The target was a DnaA N-terminal domain-containing protein from Bacteriovoracales, possibly a single domain of it: MGYSTKQAEDRLKRSINHRLKEILNTERDNPVLKAQHSWSIVSEQLRFILGEEVHRQWFQKAKPLVLNNKILILQTHSTFAAQWINTHYQELVENLLKSQDRNLSCFFIAPKKTTRKSHFCSK

The starting binder was a nanobody: QVQLQESGGGLVQAGGSLRLSCAASGTTFNINAMGWYRQAPGKERELVASIFNNGLIIYADSVKGRFTISRDNAKNTVYLQMNSLKPEDTAVYYCAVHKILNRRTGALYKYWGQGTQVTVSS

Predicted starting complex, target first:
Amino acid sequence: MGYSTKQAEDRLKRSINHRLKEILNTERDNPVLKAQHSWSIVSEQLRFILGEEVHRQWFQKAKPLVLNNKILILQTHSTFAAQWINTHYQELVENLLKSQDRNLSCFFIAPKKTTRKSHFCSK
Amino acid sequence: QVQLQESGGGLVQAGGSLRLSCAASGTTFNINAMGWYRQAPGKERELVASIFNNGLIIYADSVKGRFTISRDNAKNTVYLQMNSLKPEDTAVYYCAVHKILNRRTGALYKYWGQGTQVTVSS
């Protein structure tokens, strides 16, 4: 797998898996729990800044997966939502994250493919 | 739908101060965030300071303690007070605003000013 359109997602998945192995060695620094905590703060800020309806539409269902190497990885409810959020909101979300730690950034990824709809995208 | 006009740039000696202003006009109610970015020659544009409609304020580490962002809601104007200026602060400073234009989709747009030059001599 080279660095095609799927390359960024695959590189991220490999990085996430490597980091999860390291969790067993550093109990106090759980990247999944850090992601959940960081996102809970930003999600509440987004609700106030953008309003309830915009928050419900794009952010309420987002799932924080991991906070690794200062990158918060979030999974959206649809492929379209990931694209929309990364195009329009990614910088705003990063600015809010920087209020917690200046080095933080974020990336929104599409949900995992299902066998019902994504046979060409299955590996 | 939003026009931004920066002012207050110029040439100043190291250790000096400048105050930047950015007046927003057009459809200016319910602005979600206002802020300042800068771009030095050969570098990428970077966030300097931002103020959100919930009152949260963010500074880049390089300017923290020296720069202060503030907002006058009655005038739809954001200010950047820059103290203890250093040669590395030399850049074009841009005002930026984030605003939702379409409540149905939640489309968030960013508007930019034309920029104002800040030059800090050593």
């Amino acid at each position: 797998m080279g660095y095609s359109t799927k390359q960024a997602e695959d590189r991220l998945k490999r990085s996430i898996n490597h980091r999860l192995k390291e969790i067993l060695n550093t109990e106090r620094d759980n990247p999944v729990l850090k992601a959940q905590h960081s996102w809970s703060i930003v999600s509440e800020q987004l609700r106030f800044i953008l309003g309830e309806e915009v928050h419900r539409q794009w952010f309420q269902k987002a799932k924080p997966l991991v906070l690794n190497n200062k990158i918060l990885i979030l999974q959206t409810h649809s492929t379209f939502a990931a694209q929309w959020i990364n195009t329009h909101y990614q910088e705003l979300v990063e600015n809010l994250l920087k209020s917690q730690d200046r080095n933080l950034s974020c990336f929104f990824i599409a949900p995992k493919k299902t066998t019902r709809k994504s046979h060409f995208c299955s590996k | 739908q939003v026009q931004l006009q920066e002012s207050g740039g110029g040439l100043v000696q190291a250790g000096g101060s400048l105050r930047l202003s950015c007046a927003a006009s057009g459809t200016t109610f319910n602005i979600n965030a206002m802020g300042w970015y800068r771009q030095a020659p050969g570098k990428e544009r970077e966030l300097v300071a931002s103020i959100f409609n919930n009152g949260l304020i963010i500074y880049a580490d390089s300017v923290k303690g020296r720069f202060t962002i503030s907002r006058d809601n009655a005038k739809n104007t954001v200010y950047l007070q820059m103290n203890s200026l250093k040669p590395e602060d030399t850049a074009v400073y841009y005002c930026a605003v984030h605003k939702i234009l379409n409540r149905r989709t939640g489309a968030l747009y960013k508007y930019w000013g034309q920029g104002t030059q800040v030059t800090v001599s050593s």

The site was mostly helical, with a hydrophobic patch (target I49, L50, L92 and L96) and an aromatic group (target W58, W84, H88 and Y89). The binder's CDR1 and CDR2 loops gathered around target I49, CDR3 reached the aromatic group, and binder D61 and K110 formed salt bridges with target R102 and E91, respectively.

All structures and binding outcomes described here were computed rather than measured. Numbering runs sequentially along each chain, without an antibody scheme. Every swap was made in the binder, starting from the working design, the best one so far.

## Design 1: F52→N

In CDR2, binder F52 rested against target I49, L92 and L96. With asparagine in its place, predicted affinity fell, and the starting design was kept. No reliable binding geometry emerged, but a small polar amide was probably a poor substitute for a ring on this hydrophobic patch.

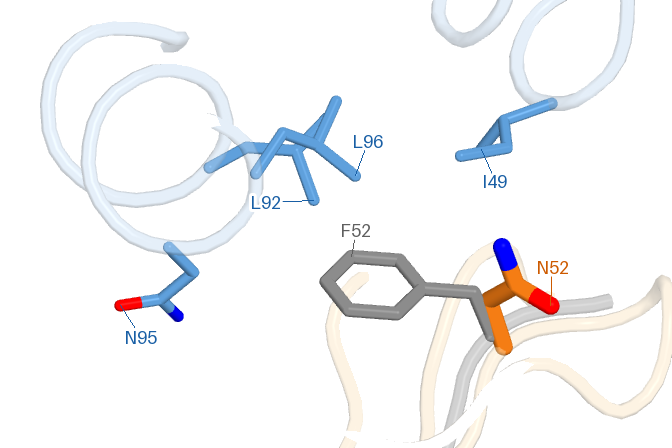
F52→N overlaid on the earlier pose, with the old side chain gray, the new one orange, and target I49, L92, N95 and L96 blue. Here and below, any dashes link polar atoms that lie close in one sampled model; the discussion ignores those that don't recur across predictions.

## Design 2: N53→F

Binder N53 lay against target I49 and hydrogen-bonded to its backbone. Predicted binding was far weaker after the swap, and the variant could not be placed with confidence. A phenylalanine side chain cannot make that hydrogen bond and may also have been too bulky.

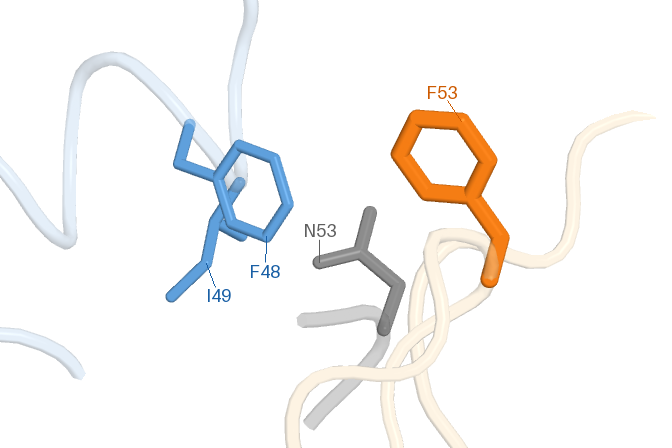
N53→F beside target F48 and I49.

## Design 3: F52→Y

This swap added a hydroxyl to the ring that touched target I49, L92 and L96. Predicted affinity rose, and Y52 entered the working design.

Tyrosine kept the same partners. Elsewhere, binder Y37 lost its hydrogen bond to target N95, and binder L108 lost its backbone hydrogen bond to target H88 and its contact with target L92. These changes did not explain the gain.

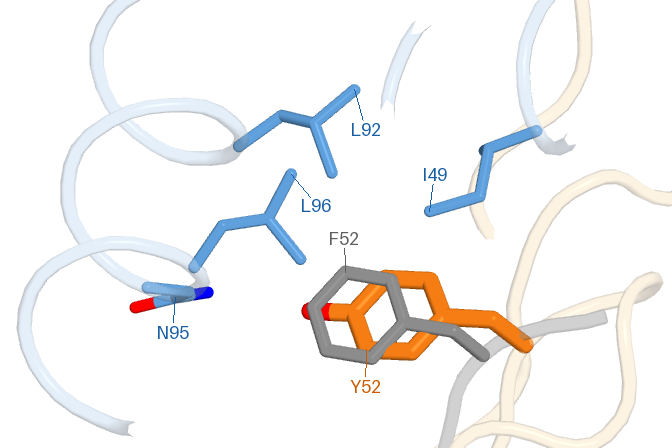
F52→Y among target I49, L92, N95 and L96.

## Design 4: Y52→L + A107→R + L108→I

Binder Y52 covered target I49, L92 and L96, while in CDR3, A107 met target W84 and L108 met target Y89. Predicted affinity fell sharply, and no dependable pose was found. Loss of the ring, crowding by arginine or the altered branching at 108 could each have contributed.

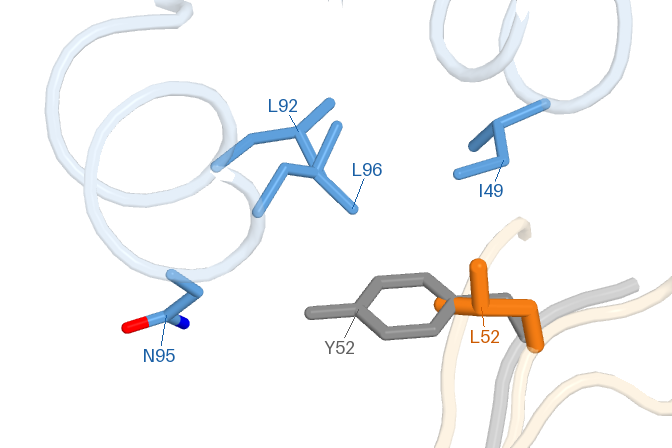
Y52→L overlaid on the earlier pose, with target I49, L92, N95 and L96.

## Design 5: G106→V

The backbone of binder G106 hydrogen-bonded to target Y89. Valine made predicted binding much weaker and left the binder's placement uncertain. Glycine fits tight spaces and adopts backbone angles that a β-branched residue resists, so the loop may have needed its small size or its flexibility.

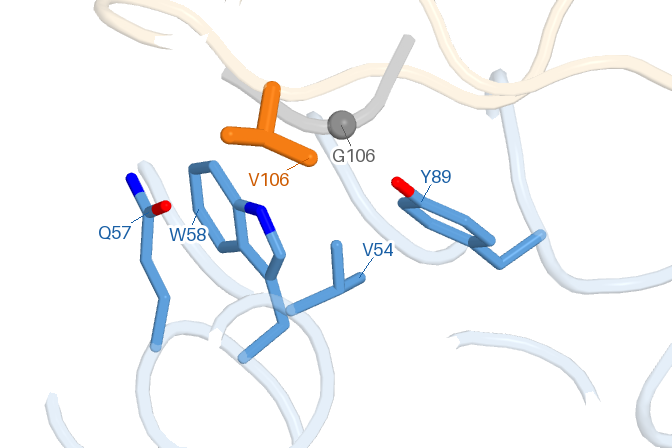
G106→V near target V54, Q57, W58 and Y89.

## Design 6: Y52→T + N53→S + L108→H

Binder Y52 sat on the hydrophobic patch, N53 bonded to the backbone of target I49, and L108 touched target Y89. Together the swaps brought a large fall in predicted affinity. There was no trustworthy pose to inspect, though shortening neighboring CDR2 side chains plausibly removed packing around target I49.

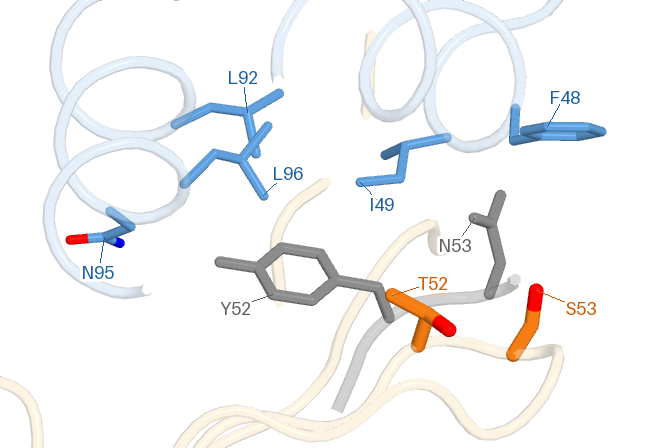
Y52→T + N53→S overlaid on the earlier pose, with target F48, I49, L92, N95 and L96.

## Design 7: Y52→V

Here the binder's ring over target I49, L92 and L96 was replaced on its own. Predicted binding was far weaker, with no well-defined complex. Since valine is also hydrophobic, the result suggested that position 52 needed the reach and broad face of an aromatic ring.

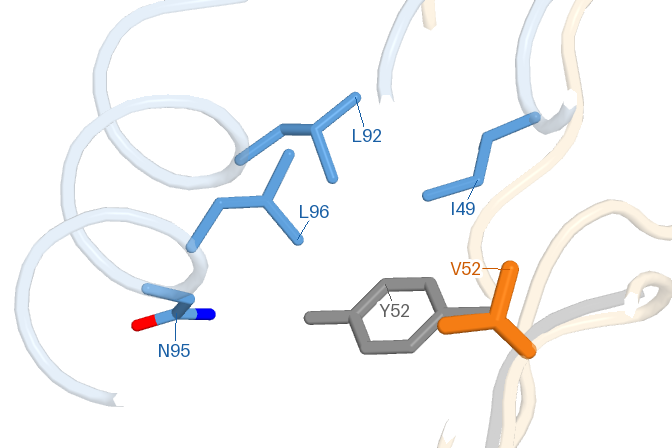
Y52→V overlaid on the earlier pose, with target I49, L92, N95 and L96.

## Design 8: G106→D

Aspartate replaced the binder glycine whose backbone bonded to target Y89. Predicted affinity fell. The bond survived, and both D106 and binder I100 picked up contact with target V54, so lost contacts were not the explanation. As with valine, a side chain here may have strained the loop, and partly burying a charge could have carried its own cost.

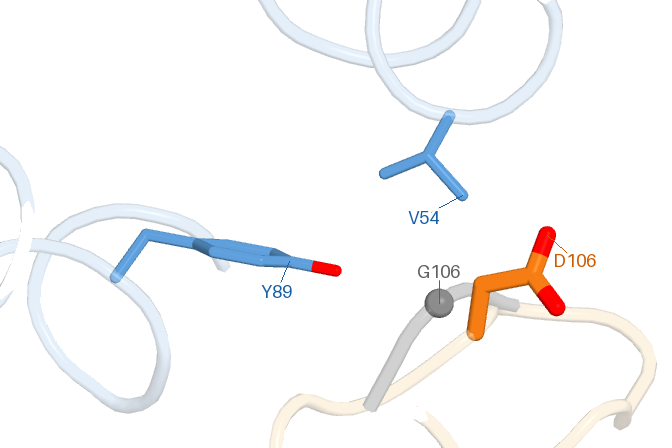
G106→D with target V54 and Y89.

## Design 9: N32→I

In CDR1, binder N32 donated a hydrogen bond to the backbone of target I49. Predicted binding was stronger with isoleucine, which joined Y52 in the working design.

I32 traded that bond for nonpolar contact with target I49, which probably suited the hydrophobic patch better. The wider interface also shifted. Binder Y52 gained a hydrogen bond to target N95, binder L56 met target S99, and binder L108 regained its backbone bond to target H88, while binder Y52 and I58 drew away from target L96.

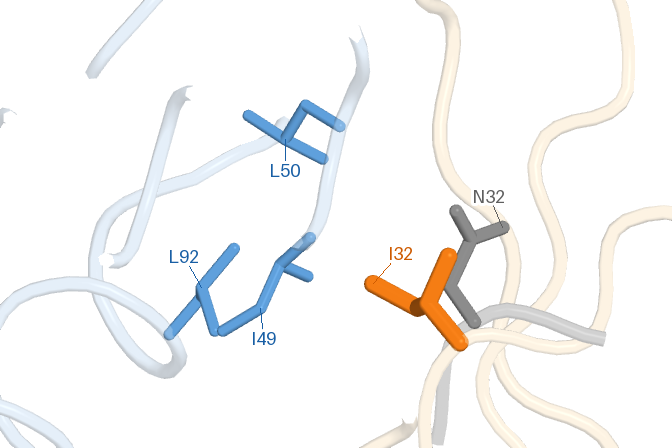
N32→I near target I49, L50 and L92.

## Design 10: I100→L

Binder I100, in CDR3, leaned on target L50. Predicted affinity was essentially unchanged, and the working design kept isoleucine. Leucine made the same contact, suggesting that either isomer supplied enough hydrophobic surface.

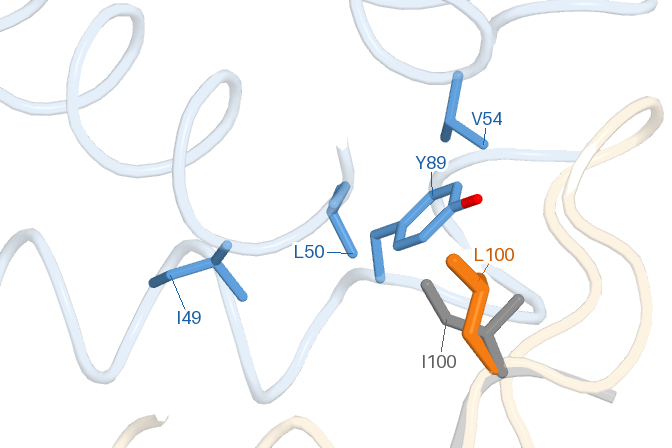
I100→L among target I49, L50, V54 and Y89.

## Design 11: R104→Y + A107→I + L108→P

Binder R104 only grazed target Q57, and A107 touched target W84. Binder L108 lay against target H88 and Y89, with a backbone hydrogen bond to the histidine. The combination weakened predicted binding.

Y104 reached target E53, and I107 and P108 kept the earlier packing, but proline, which has no backbone NH, did not keep the hydrogen bond. Binder T105 also lost its backbone bonds to target W58 and W84, and binder I100 left target L50. The loop had probably shifted, though no single swap could be blamed.

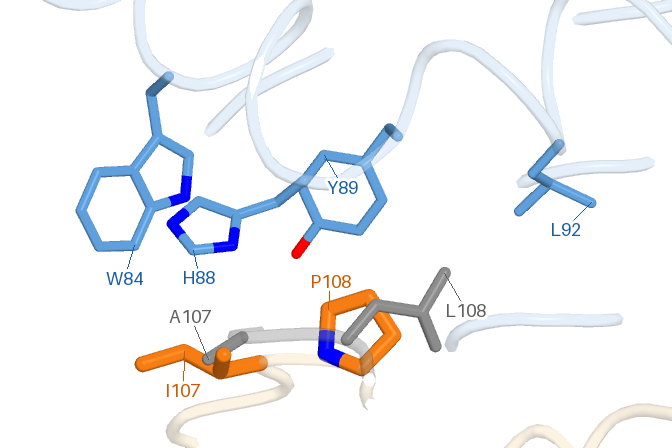
A107→I + L108→P with target W84, H88, Y89 and L92.

## Design 12: L56→R

In CDR2, binder L56 rested on target S99. Predicted affinity dropped steeply with arginine, which lay against target Q45 instead. Binder I58 and L108 gained contact with target L96 and L92, respectively, so the contacts did not readily account for so large a loss. A charge beside the hydrophobic patch may have been unfavorable.

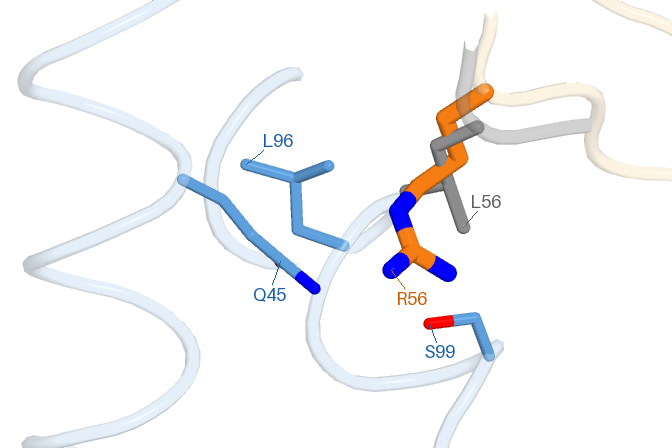
L56→R with target Q45, L96 and S99.

## Design 13: I32→M + N53→D + N54→Y

These binder residues all touched target I49, with N53 also bonding to its backbone and N54 reaching target F48. Predicted binding was much weaker, and the pose was unresolved. Aspartate cannot ordinarily donate a side-chain hydrogen bond as asparagine does, but the bulk of tyrosine or the flexibility of methionine might equally have mattered.

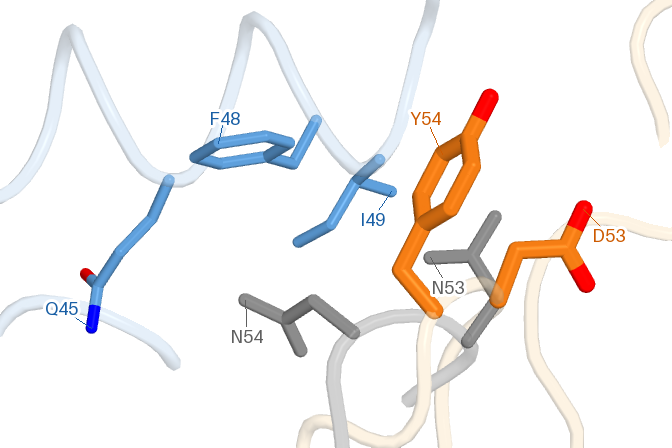
N53→D + N54→Y beside target Q45, F48 and I49.

## Design 14: L108→F

Binder L108 contacted target H88 and Y89 and bonded to the former through its backbone. A large fall in predicted affinity followed the swap. F108 touched both residues but lacked the bond, and binder T105 lost its packing and backbone bond with target W84. The larger ring seemed to have displaced CDR3 from the aromatic group.

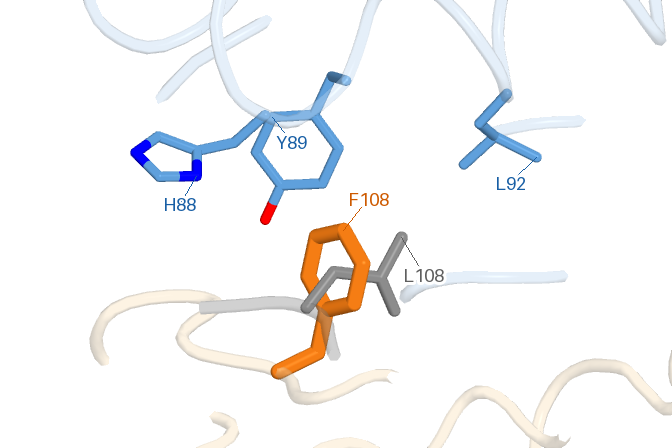
L108→F with target H88, Y89 and L92.

## Design 15: I100→L + T105→L + L108→S

Binder I100 touched target L50. Binder T105 lay on target W84, with backbone bonds to it and to target W58, while binder L108 met target H88 and Y89. Predicted affinity rose, and all three swaps passed into the working design.

L100 and L105 kept the earlier contacts, and the backbone of L105 also bonded to target Y89. S108 gave up leucine's packing but retained the backbone bond to target H88 and added one from its hydroxyl to that residue's backbone. Binder R103 gained a bond to the backbone of target I49. Better hydrogen bonding along CDR3 was a plausible cause. I100→L had been neutral alone, which pointed toward the other swaps without separating them.

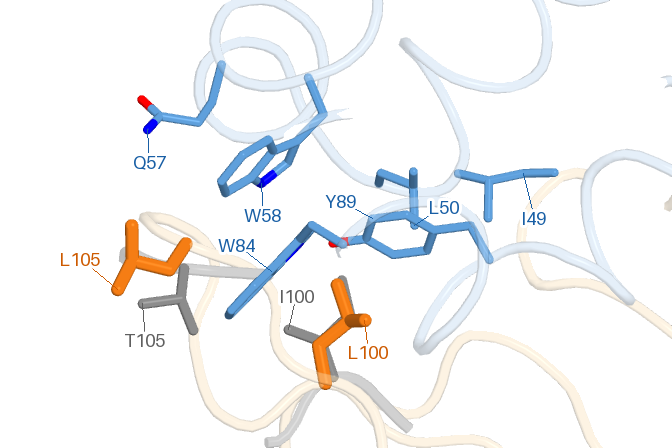
I100→L + T105→L with target I49, L50, Q57, W58, W84 and Y89.

## Design 16: I32→F + Y52→G + R104→D

Binder I32 touched target I49, and R104 now lay against target E53. Binder Y52 covered target I49, L92 and N95, hydrogen-bonding to the last. Predicted binding was far weaker, and no convincing pose emerged. Removing the ring was a likely cause, given the earlier swaps at 52, although F32 may have been crowded and D104 repelled by target E53.

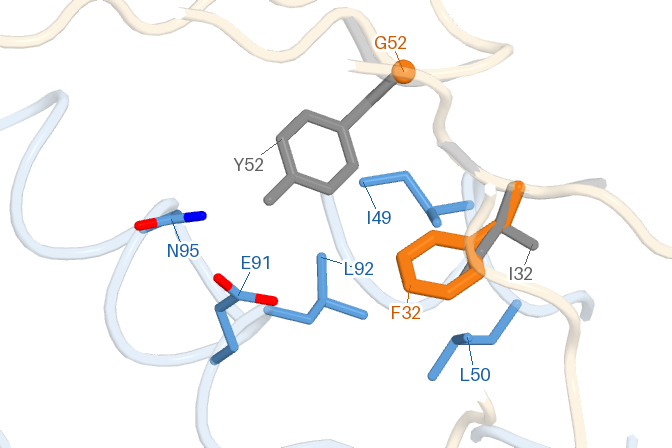
I32→F + Y52→G overlaid on the earlier pose, with target I49, L50, E91, L92 and N95.

## Design 17: I32→V + N53→R + H98→T

Binder I32 and N53 both pressed against target I49, with N53 bonded to its backbone, while binder H98 just brushed target H88. Predicted affinity fell a long way.

V32 kept its contact, R53 kept the bond but not the packing, and T98 had no consistent partner. Binder L56 left target S99, and binder R103 lost its bonds to the backbone of target I49 and L50. The long arginine at 53 may have disturbed this region, but its effect was not isolated.

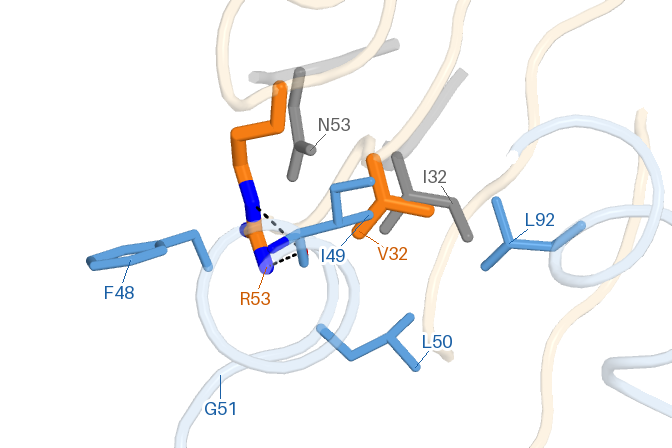
I32→V + N53→R with target F48, I49, L50, G51 and L92.

## Design 18: K110→Y

Binder K110, in CDR3, formed a salt bridge with target E91. With tyrosine, predicted binding was much weaker. Y110 only skimmed target E91 and L92, and although binder L100 gained contact with target Y89, binder R103 lost its bond to the backbone of target I49. Loss of the charge pair was the simplest explanation.

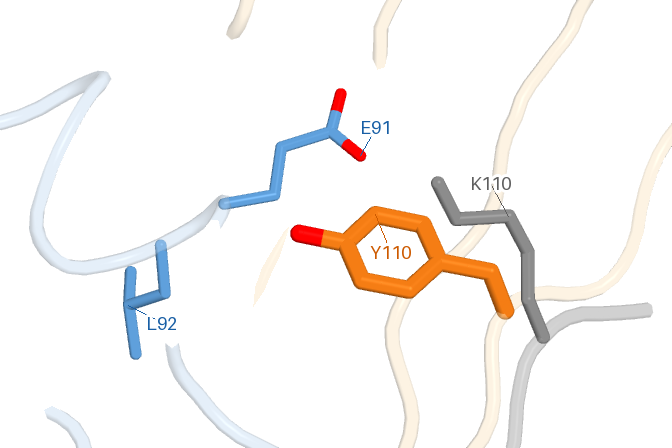
K110→Y with target E91 and L92.

## What the predictions favored

Design 15 was the best overall, with predicted binding far stronger than at the start. It carried N32→I + F52→Y + I100→L + T105→L + L108→S.

Its sequence was: QVQLQESGGGLVQAGGSLRLSCAASGTTFNIIAMGWYRQAPGKERELVASIYNNGLIIYADSVKGRFTISRDNAKNTVYLQMNSLKPEDTAVYYCAVHKLLNRRLGASYKYWGQGTQVTVSS

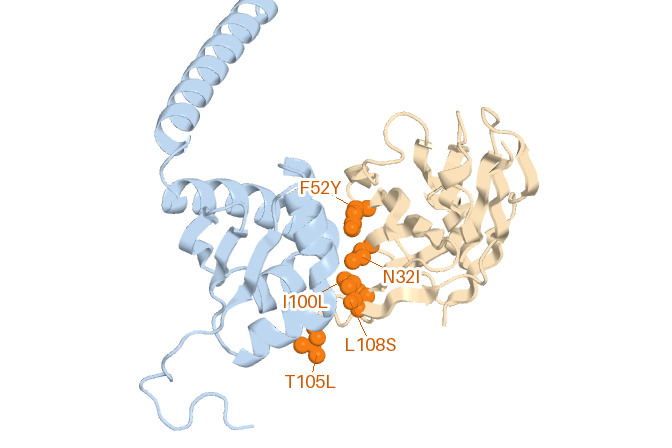
The final complex, with the target pale blue, the binder pale orange and the side chains that differ from the start as orange spheres.

Around target I49 and L92, the predictions favored an aromatic ring at binder position 52, with tyrosine ahead of phenylalanine, and a hydrophobic isoleucine over asparagine at 32. They also favored keeping binder N53, a compact donor to the target backbone, and L56 beside target S99.

Along target W58, W84, H88 and Y89, they favored a CDR3 able to hydrogen-bond through its backbone. Glycine was preferred at binder position 106, and leucine at 105 with serine at 108 did well in combination. Either isoleucine or leucine served at 100, against target L50. Binder K110 supplied a positive charge opposite target E91. The framework contacts of binder Y37 with target E91 and binder D61 with target R102 were present in the final model but were never tested by a swap.

The predictions argued against small or nonaromatic residues at binder position 52, phenylalanine at 53 or 108, arginine at 56, valine or aspartate at 106, and loss of the charge at 110. Proline at 108 was also suspect, though it appeared only alongside other swaps.